The target is a HAD-superfamily hydrolase (subfamily IA, variant 3) from bacteria, and the binder is a 69-residue minibinder.

Target sequence: MKLVERPKAVFWDIDGTLITTEGLHFEVIRDWCAGHGYLLTEEANIELLGKTMPEKWAILQPRLPAGLTEDAFRADCACAYMAGLRADMMRPGPVAAVKRLHTLGVLQAAVSNGEAPVIEANLRVLGLWELMAFTVCGNDVACGKPAPDPYQEAARRAGLAPHECMAVEDSIVGVTSAVTGGLVTLAWPEADAGAPVELPGATLTLRDDADFPWAAFEA

Starting design: MELEDLVAFLSRDGELVYAIFRLIDRDKVYQVIIPREEYNGDPDLDRLLRIAERLAEEGKAEFLYEVRR

Here is the predicted structure of the unmutated complex.
Amino acid sequence: MKLVERPKAVFWDIDGTLITTEGLHFEVIRDWCAGHGYLLTEEANIELLGKTMPEKWAILQPRLPAGLTEDAFRADCACAYMAGLRADMMRPGPVAAVKRLHTLGVLQAAVSNGEAPVIEANLRVLGLWELMAFTVCGNDVACGKPAPDPYQEAARRAGLAPHECMAVEDSIVGVTSAVTGGLVTLAWPEADAGAPVELPGATLTLRDDADFPWAAFEA
Amino acid sequence: MELEDLVAFLSRDGELVYAIFRLIDRDKVYQVIIPREEYNGDPDLDRLLRIAERLAEEGKAEFLYEVRR
């Protein structure tokens, strides 16, 4: 039995949690690779899922022409991503939850393996940038998700112990990061997936937006 | 089904305001979230467990994952 007091902060994953971005991320990297003579298939993209841009570069570099750089890859993909980003990619349930938690005075931040300008662009297109006290990006920590570093850094910046914080995640990589970091971990996978996504270790898995633990924040 | 785990959220006054029961049947783990209207009075975890078991018998437990050996 685990007793959980009211979380003092909520830390949000972005990709897949607040906004459905997997398709855009794939298209951007695929088009960049194609412009350099490498056809990135959907099958090959599976290996890239959930990784930081440096990790993706390490995988892709051996398949690309000599003379390309990680810096160009990251900059060009960020630019193309931001150009293709749309507000209708939002997940309405999680976005509404951020806004409601804000009206309740709950401290909130975004925690992502992504690049800082991409994180800002995502939060701005969702109308959430001003509601976040801070962001933790891939470059802010030594090790990204699934390592606990990003969520432990978020807790440190909030001035809170990890167990006083709730993480909201959609993936096993992110759930592992938050659980290993010692946070109360809410898994909120997308409902339109085929078979239910298995996210062992999460404190709570939401299959229905109505099941968000509002009582824990309103009491 | 057997109780695998229980998570209980408490108010500032120590009242139980949200409970999640994790139930296991063989290798499969299920979750039951106690309906909001059931939190009348002080925490009575035995009562809430019986509600969770009844909800599971009614097919209202949500599959989460399978335990791998």

Every structure and every effect below was computed by a structure prediction model; no one has measured binding.

## Trial 1: positions 9, 12 and 18

Three substitutions went in together: F to M at position 9, R to Q at position 12 and Y to H at position 18. F9, on the binder's first strand, packed against the target's V4, M166, V184 and A216. R12, in the following loop, sat close to the target's R6, a like charge. Y18, on the second strand, packed on L204 and P213 and hydrogen-bonded to the backbone of D211. Predicted binding deteriorated sharply versus the working design, which stayed as it was. The model no longer placed the binder with confidence, so there were no new contacts to read. Losing two aromatic rings from a largely greasy patch may have contributed, but the three effects cannot be separated.

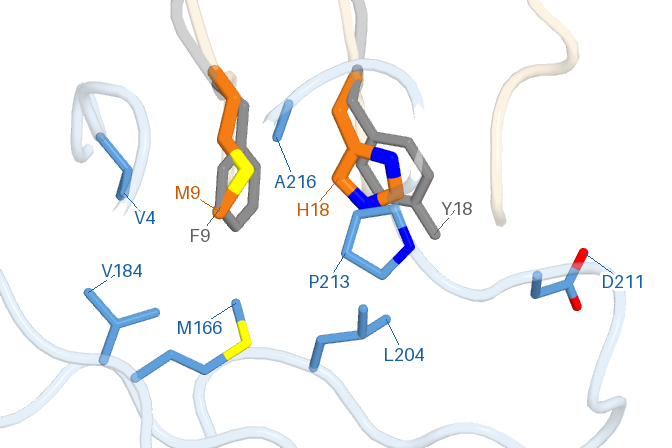
F to M at position 9 and Y to H at position 18, with the old side chains in gray, the new ones in orange and the target's V4, M166, V184, L204, D211, P213 and A216 in blue. Dashes in these pictures mark polar contacts in a single prediction; a bond that most other predictions lack is treated as absent in the text.

## Trial 2: positions 7 and 33

The substitutions were V to H at position 7 and I to L at position 33. V7, on strand 1, packed on the target's T203; I33, on strand 3, packed on L204 and D211. Scored against the target, this variant showed a large predicted loss in affinity, and the working design was kept. No reliable pose emerged. Histidine is bulkier and more polar than valine, which may suit this spot poorly, though the change at position 33 could also have played a part.

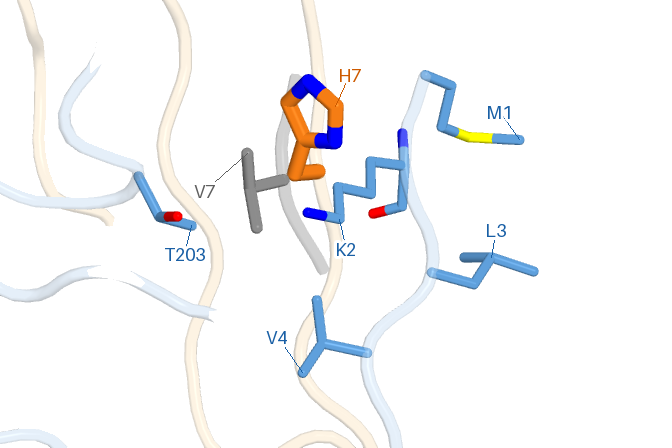
V to H at position 7, laid onto the earlier pose, with the target's M1, K2, L3, V4 and T203.

## Trial 3: positions 17 and 64

Here V became S at position 17 and L became K at position 64. V17, on strand 2, packed on the target's A215, while L64, on strand 4, packed on T205. Under these substitutions, predicted binding to the target was far worse, and neither was carried forward. The binder's placement became uncertain. A likely factor is that K64 brought a positive charge near the target's R207, but the loss of greasy surface at position 17 is just as open a suspect.

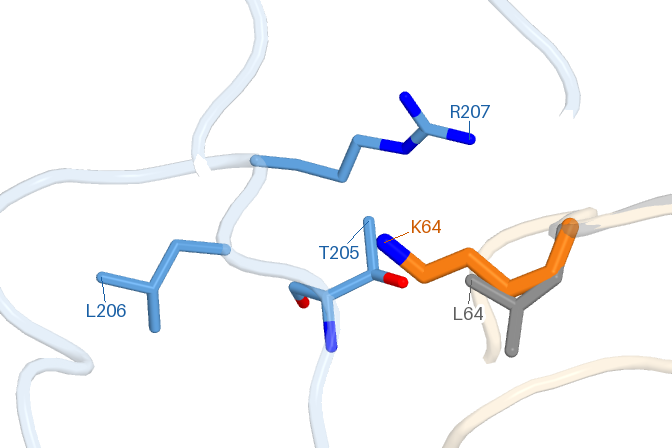
L to K at position 64, laid onto the earlier pose, with the target's T205, L206 and R207.

## Trial 4: positions 10, 33 and 66

This trial combined L to R at position 10, I to V at position 33 and E to S at position 66. L10, on strand 1, packed on the target's L3 and shared a backbone-to-backbone hydrogen bond with V4. I33 packed on L204 and D211, and E66, near the end of strand 4, only grazed E198. Interaction with the target was predicted to be strongly disfavoured, so the working design did not change. The model lost its confident fit. A charged arginine is an unlikely partner for L3, though the trial does not isolate it.

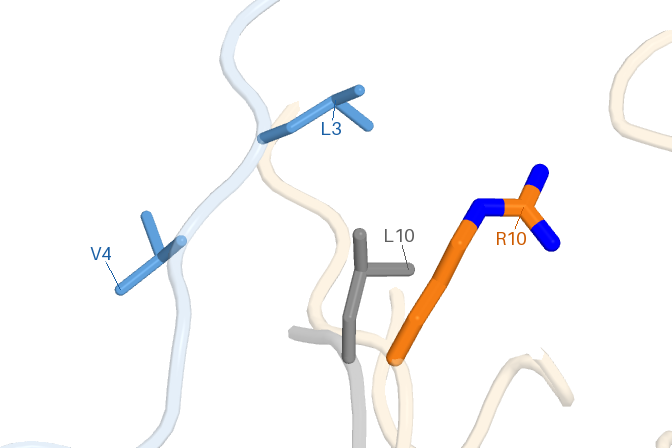
L to R at position 10, laid onto the earlier pose, with the target's L3 and V4.

## Trial 5: positions 45 and 64

L to K at position 64 was tried again, this time with L to I at position 45. L45, on the binder's helix, made only slight contact with the target's M1; L64 packed on T205. With the working design as the baseline, the pair lowered predicted affinity by a wide margin, and both were dropped. Again there was no dependable pose. The lysine was common to this trial and trial 3, which strengthens the suspicion against a positive charge here without proving it.

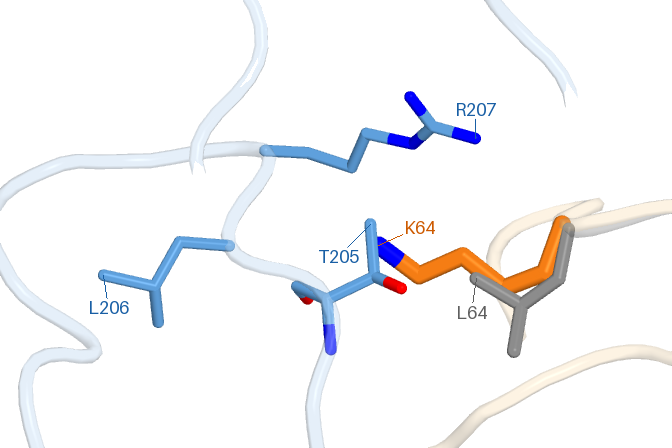
L to K at position 64, laid onto the earlier pose, with the target's T205, L206 and R207.

## Trial 6: positions 12 and 63

The substitutions were R to K at position 12 and F to H at position 63. R12 lay near the like-charged R6 of the target. F63, on strand 4, packed on E198, and its backbone hydrogen-bonded to R207. With both substitutions in place, the complex was modelled as less stable, and the working design stood. Neither new residue held a lasting contact. V7 gained packing on V4 and F9 on P7, but Y18 lost L204. Histidine is smaller and more polar than phenylalanine, which may explain the lost packing at position 63.

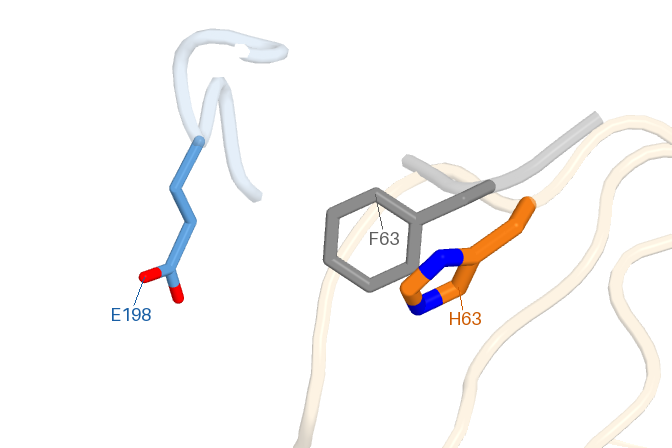
F to H at position 63, with the target's E198.

## Trial 7: positions 6 and 8

On strand 1, L became Q at position 6 and A became S at position 8. L6 packed on the target's M1 and paired with K2 through a backbone hydrogen bond; A8 made backbone hydrogen bonds with K2 and V4. Predicted binding fell far below that of the working design, which was retained. The model could not dock this version convincingly. Polar glutamine is a poor match for M1, a plausible cause, but the serine was never tested alone.

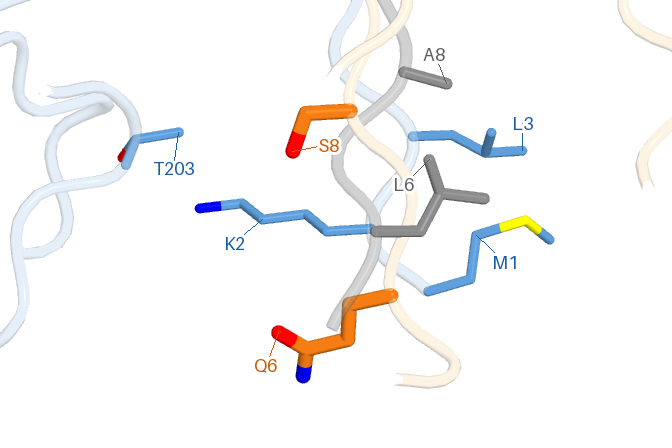
L to Q at position 6 and A to S at position 8, laid onto the earlier pose, with the target's M1, K2, L3 and T203.

## Trial 8: positions 12 and 66

This pair was R to Q at position 12 and E to M at position 66. R12 sat by the target's R6, and E66 lightly touched E198. Scored against the target, the variant showed about the same predicted affinity, and the working design was left alone. Q12 made faint contact with R6 and A219, while the backbone of M66 hydrogen-bonded to E198. Removing the like charge at position 12 brought no visible benefit, perhaps because the loop touches the target so lightly.

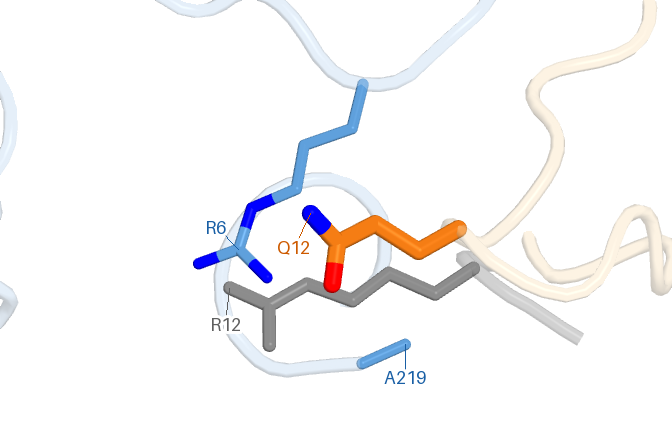
R to Q at position 12, with the target's R6 and A219.

## Trial 9: positions 11 and 64

S became N at position 11 and L became I at position 64. S11, in the loop after strand 1, just reached the target's A219; L64 packed on T205. Under these substitutions, predicted binding to the target was better, and both entered the working design. N11 had no steady contact. I64 kept its packing on T205, and its backbone now hydrogen-bonded to R207. Isoleucine preserved the greasy character of the position, which may be why it was tolerated, but the gain belongs to the pair.

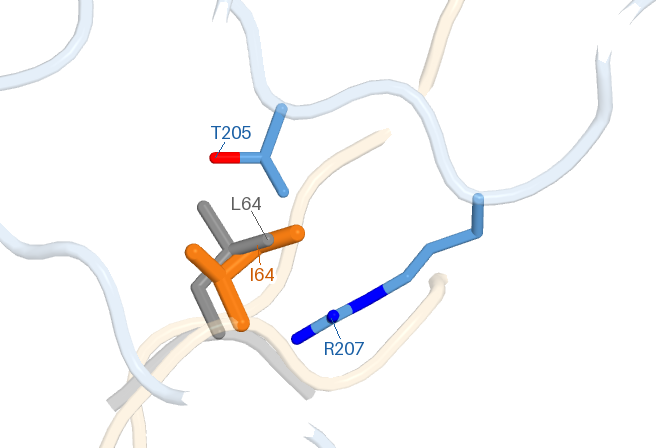
L to I at position 64, with the target's T205 and R207.

## Trial 10: positions 19 and 56

The substitutions were A to L at position 19, on strand 2, and A to V at position 56, on the helix. Neither alanine had a steady contact with the target. Interaction with the target was predicted to be disfavoured, and both substitutions were left out. L19 grazed M1 and V56 touched nothing. Strand 1 gained packing on M1, T203 and E5, but Y18 lost L204, F63 lost its packing on E198, and E66 lost its backbone hydrogen bond to E198. The larger side chains may have shifted the binder slightly.

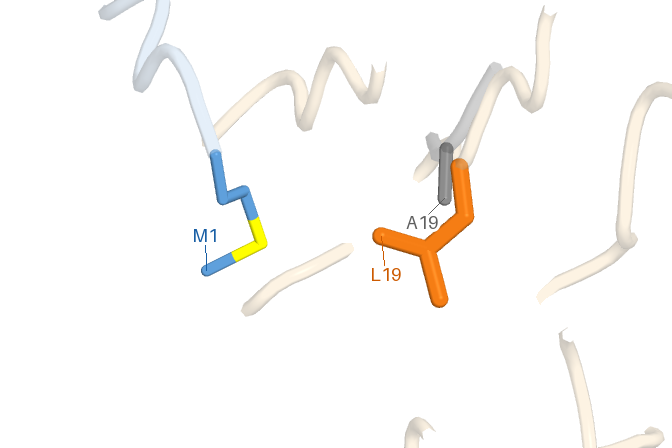
A to L at position 19, with the target's M1.

## Trial 11: positions 22, 35 and 49

Three substitutions came together: R to K at position 22, P to F at position 35 and L to E at position 49. R22, on strand 2, hydrogen-bonded through its side chain to the backbone of the target's A202 and T203. P35, on strand 3, and L49, on the helix, had no steady contact. With the working design as the baseline, the set lowered predicted affinity greatly, and none was kept. No trustworthy pose resulted. A charge replacing greasy L49 might have disturbed the binder's own fold, but this trial cannot single it out.

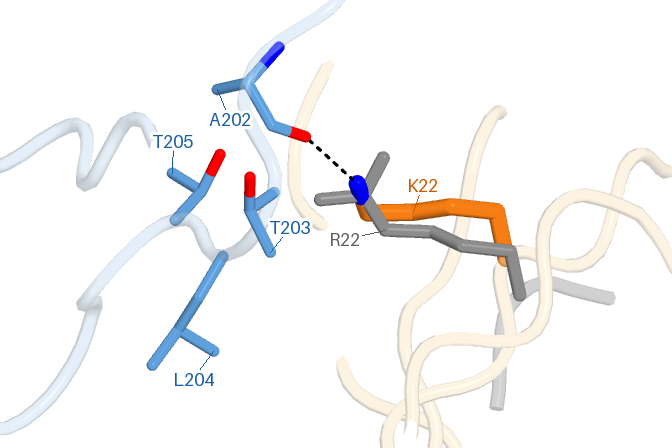
R to K at position 22, with the target's A202, T203, L204 and T205.

## Trial 12: positions 18, 62 and 64

Y became Q at position 18, E became S at position 62 and I returned to L at position 64. Y18 packed on the target's L204 and P213 and hydrogen-bonded to the backbone of D211. E62, on strand 4, packed on R207; I64 packed on T205, with a backbone hydrogen bond to R207. With all three in place, the complex was modelled as more stable, and they joined the working design. Q18 kept only P213, while S62 and L64 held their predecessors' contacts. F63 gained P196 and F9 lost V184. These contacts do not clearly explain the gain.

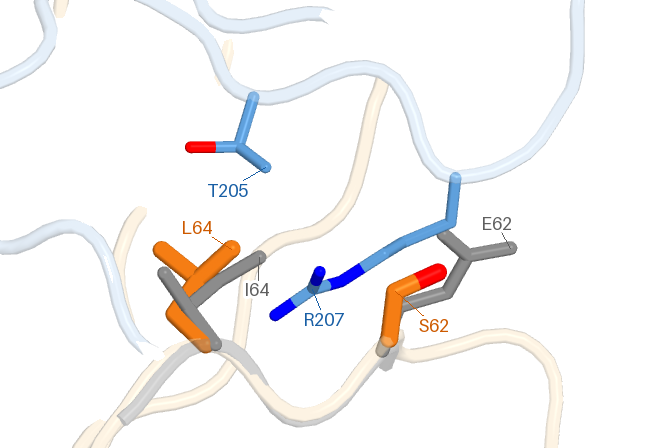
I to L at position 64 and E to S at position 62, with the target's T205 and R207.

## Trial 13: positions 12 and 47

R became P at position 12 and R became E at position 47. R12 was still near the target's R6; R47, on the helix, had no steady contact. Predicted binding deteriorated versus the working design, which carried on unchanged. P12 packed on R6 and A219, and E47 still touched nothing. The added packing does not account for the loss; proline's rigidity in the loop is one possibility.

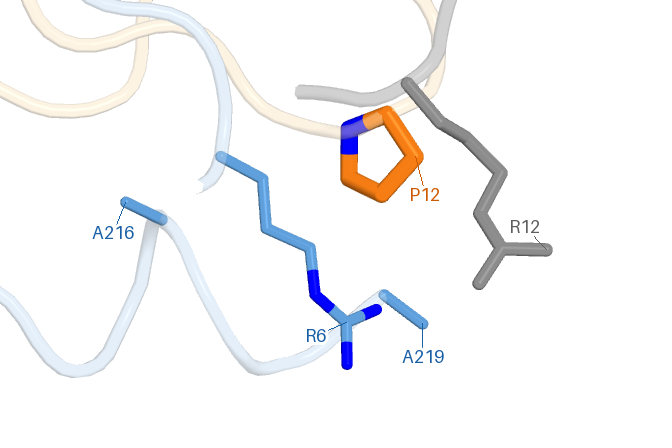
R to P at position 12, with the target's R6, A216 and A219.

## Trial 14: positions 22, 65 and 66

The substitutions were R to Y at position 22, Y to N at position 65 and E to N at position 66. R22 hydrogen-bonded to the backbone of the target's A202 and T203, Y65 packed on E198 and P200, and the backbone of E66 hydrogen-bonded to E198. Scored against the target, the variant showed a large predicted loss in affinity and was set aside. Y22 kept only the bond to T203. N65 still packed on E198 and P200, N66 still bonded to E198, and L10 gained L3. So many surviving contacts leave the size of the loss largely unexplained.

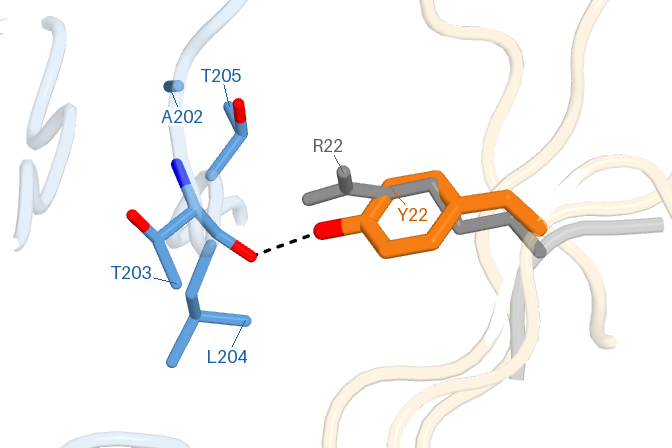
R to Y at position 22, with the target's A202, T203, L204 and T205.

## Trial 15: positions 16 and 22

L became I at position 16, in the loop before strand 2, and R became K at position 22. L16 had no steady contact; R22 held the backbone of the target's A202 and T203. Under these substitutions, predicted binding to the target was essentially unaffected, and the working design kept its L16 and R22. I16 packed on M1, and K22 made the same hydrogen bonds as R22. Lysine is also long and positively charged, which probably explains the easy exchange.

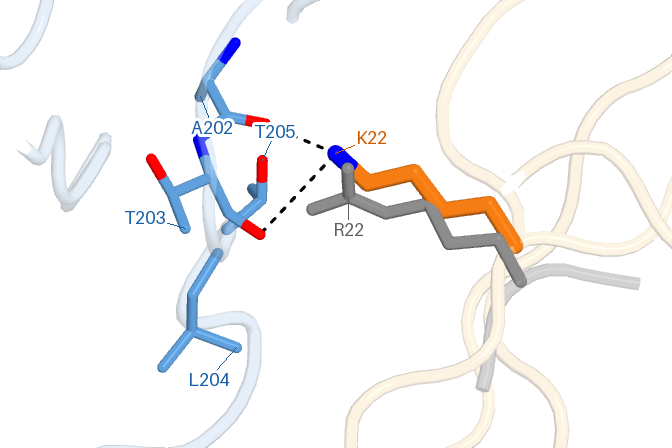
R to K at position 22, with the target's A202, T203, L204 and T205.

## Trial 16: positions 6 and 10

L became Y at position 6 and L became F at position 10, both on strand 1. L6 packed on the target's M1 and paired with K2 through the backbone; L10 had backbone hydrogen bonds with V4 and R6. Interaction with the target was predicted to be strongly disfavoured, and both leucines stayed. The pose was no longer dependable. Both newcomers are bulky aromatics, so size may be the trouble.

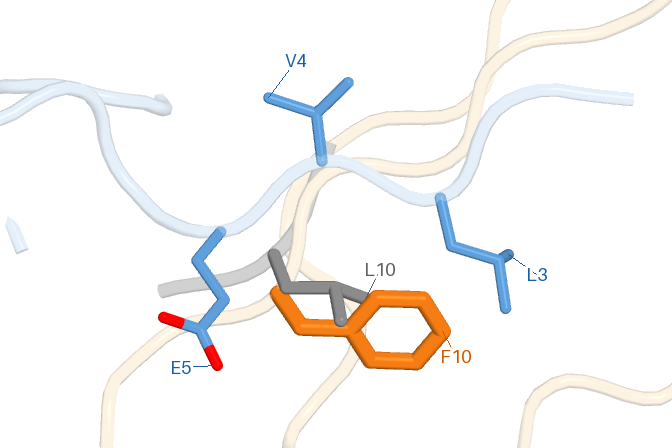
L to F at position 10, laid near the target's L3, V4 and E5.

## Trial 17: positions 22 and 35

R to K at position 22 and P to F at position 35 returned, now without the change at position 49. R22 bonded to the backbone of the target's A202 and T203, and P35 had no steady contact. With the working design as the baseline, the pair raised predicted affinity, and both were adopted. K22 kept both bonds, and F35 lightly touched A210 and D211. A8 gained M1, F9 regained V184 and L10 gained L3, while the backbone bond from L64 to R207 was lost. The fuller greasy contact along strand 1 may have helped.

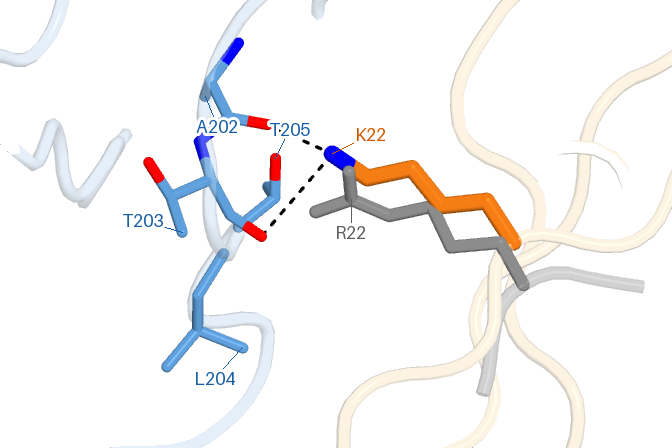
R to K at position 22, with the target's A202, T203, L204 and T205.

## What this target wants from a binder

The design from trial 17 was the overall best, predicted to bind far better than the starting design. It differs from the start by N11, Q18, K22, F35 and S62.

Final design: MELEDLVAFLNRDGELVQAIFKLIDRDKVYQVIIFREEYNGDPDLDRLLRIAERLAEEGKASFLYEVRR

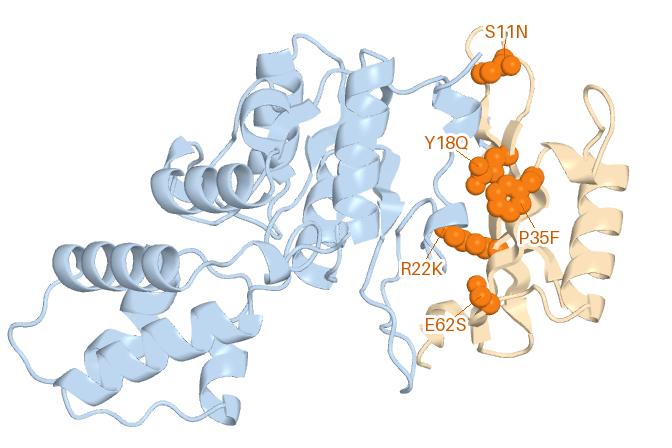
The whole final complex, with the target in pale blue, the binder in pale orange and the side chains that differ from the start as orange spheres.

The predictions favor a first strand that pairs with the target's K2 and V4 through its backbone and presents modest greasy side chains: L6 on M1, V7 on T203 and L10 on L3 and E5. Polar, charged or bulky aromatic replacements here all appeared in variants that fared far worse, though always in company. F9 fills the pocket around V4, M166, V184, P213 and A216, and the one variant without it also failed badly.

On strand 2, position 22 favors a long, positively charged side chain that can reach the backbone of A202 and T203; arginine and lysine both did so. Position 18 accepted glutamine, which in the final design bonds to the backbone of D211, so an aromatic ring is not essential there. V17 and I33 are best left greasy, on the limited evidence available.

On strand 4, position 64 favors leucine or isoleucine against T205, and lysine is best avoided. F63 and Y65 pack around E198, with P196 and P200 beside them; replacements at either accompanied losses, but never alone. Near R6, swapping R12 for glutamine was neutral within its pair, so that like charge seems a minor concern. Finally, substitutions away from the interface deserve care: the set containing a charge at position 49 did far worse, while K22 and F35 without it did better, albeit in a slightly different working design.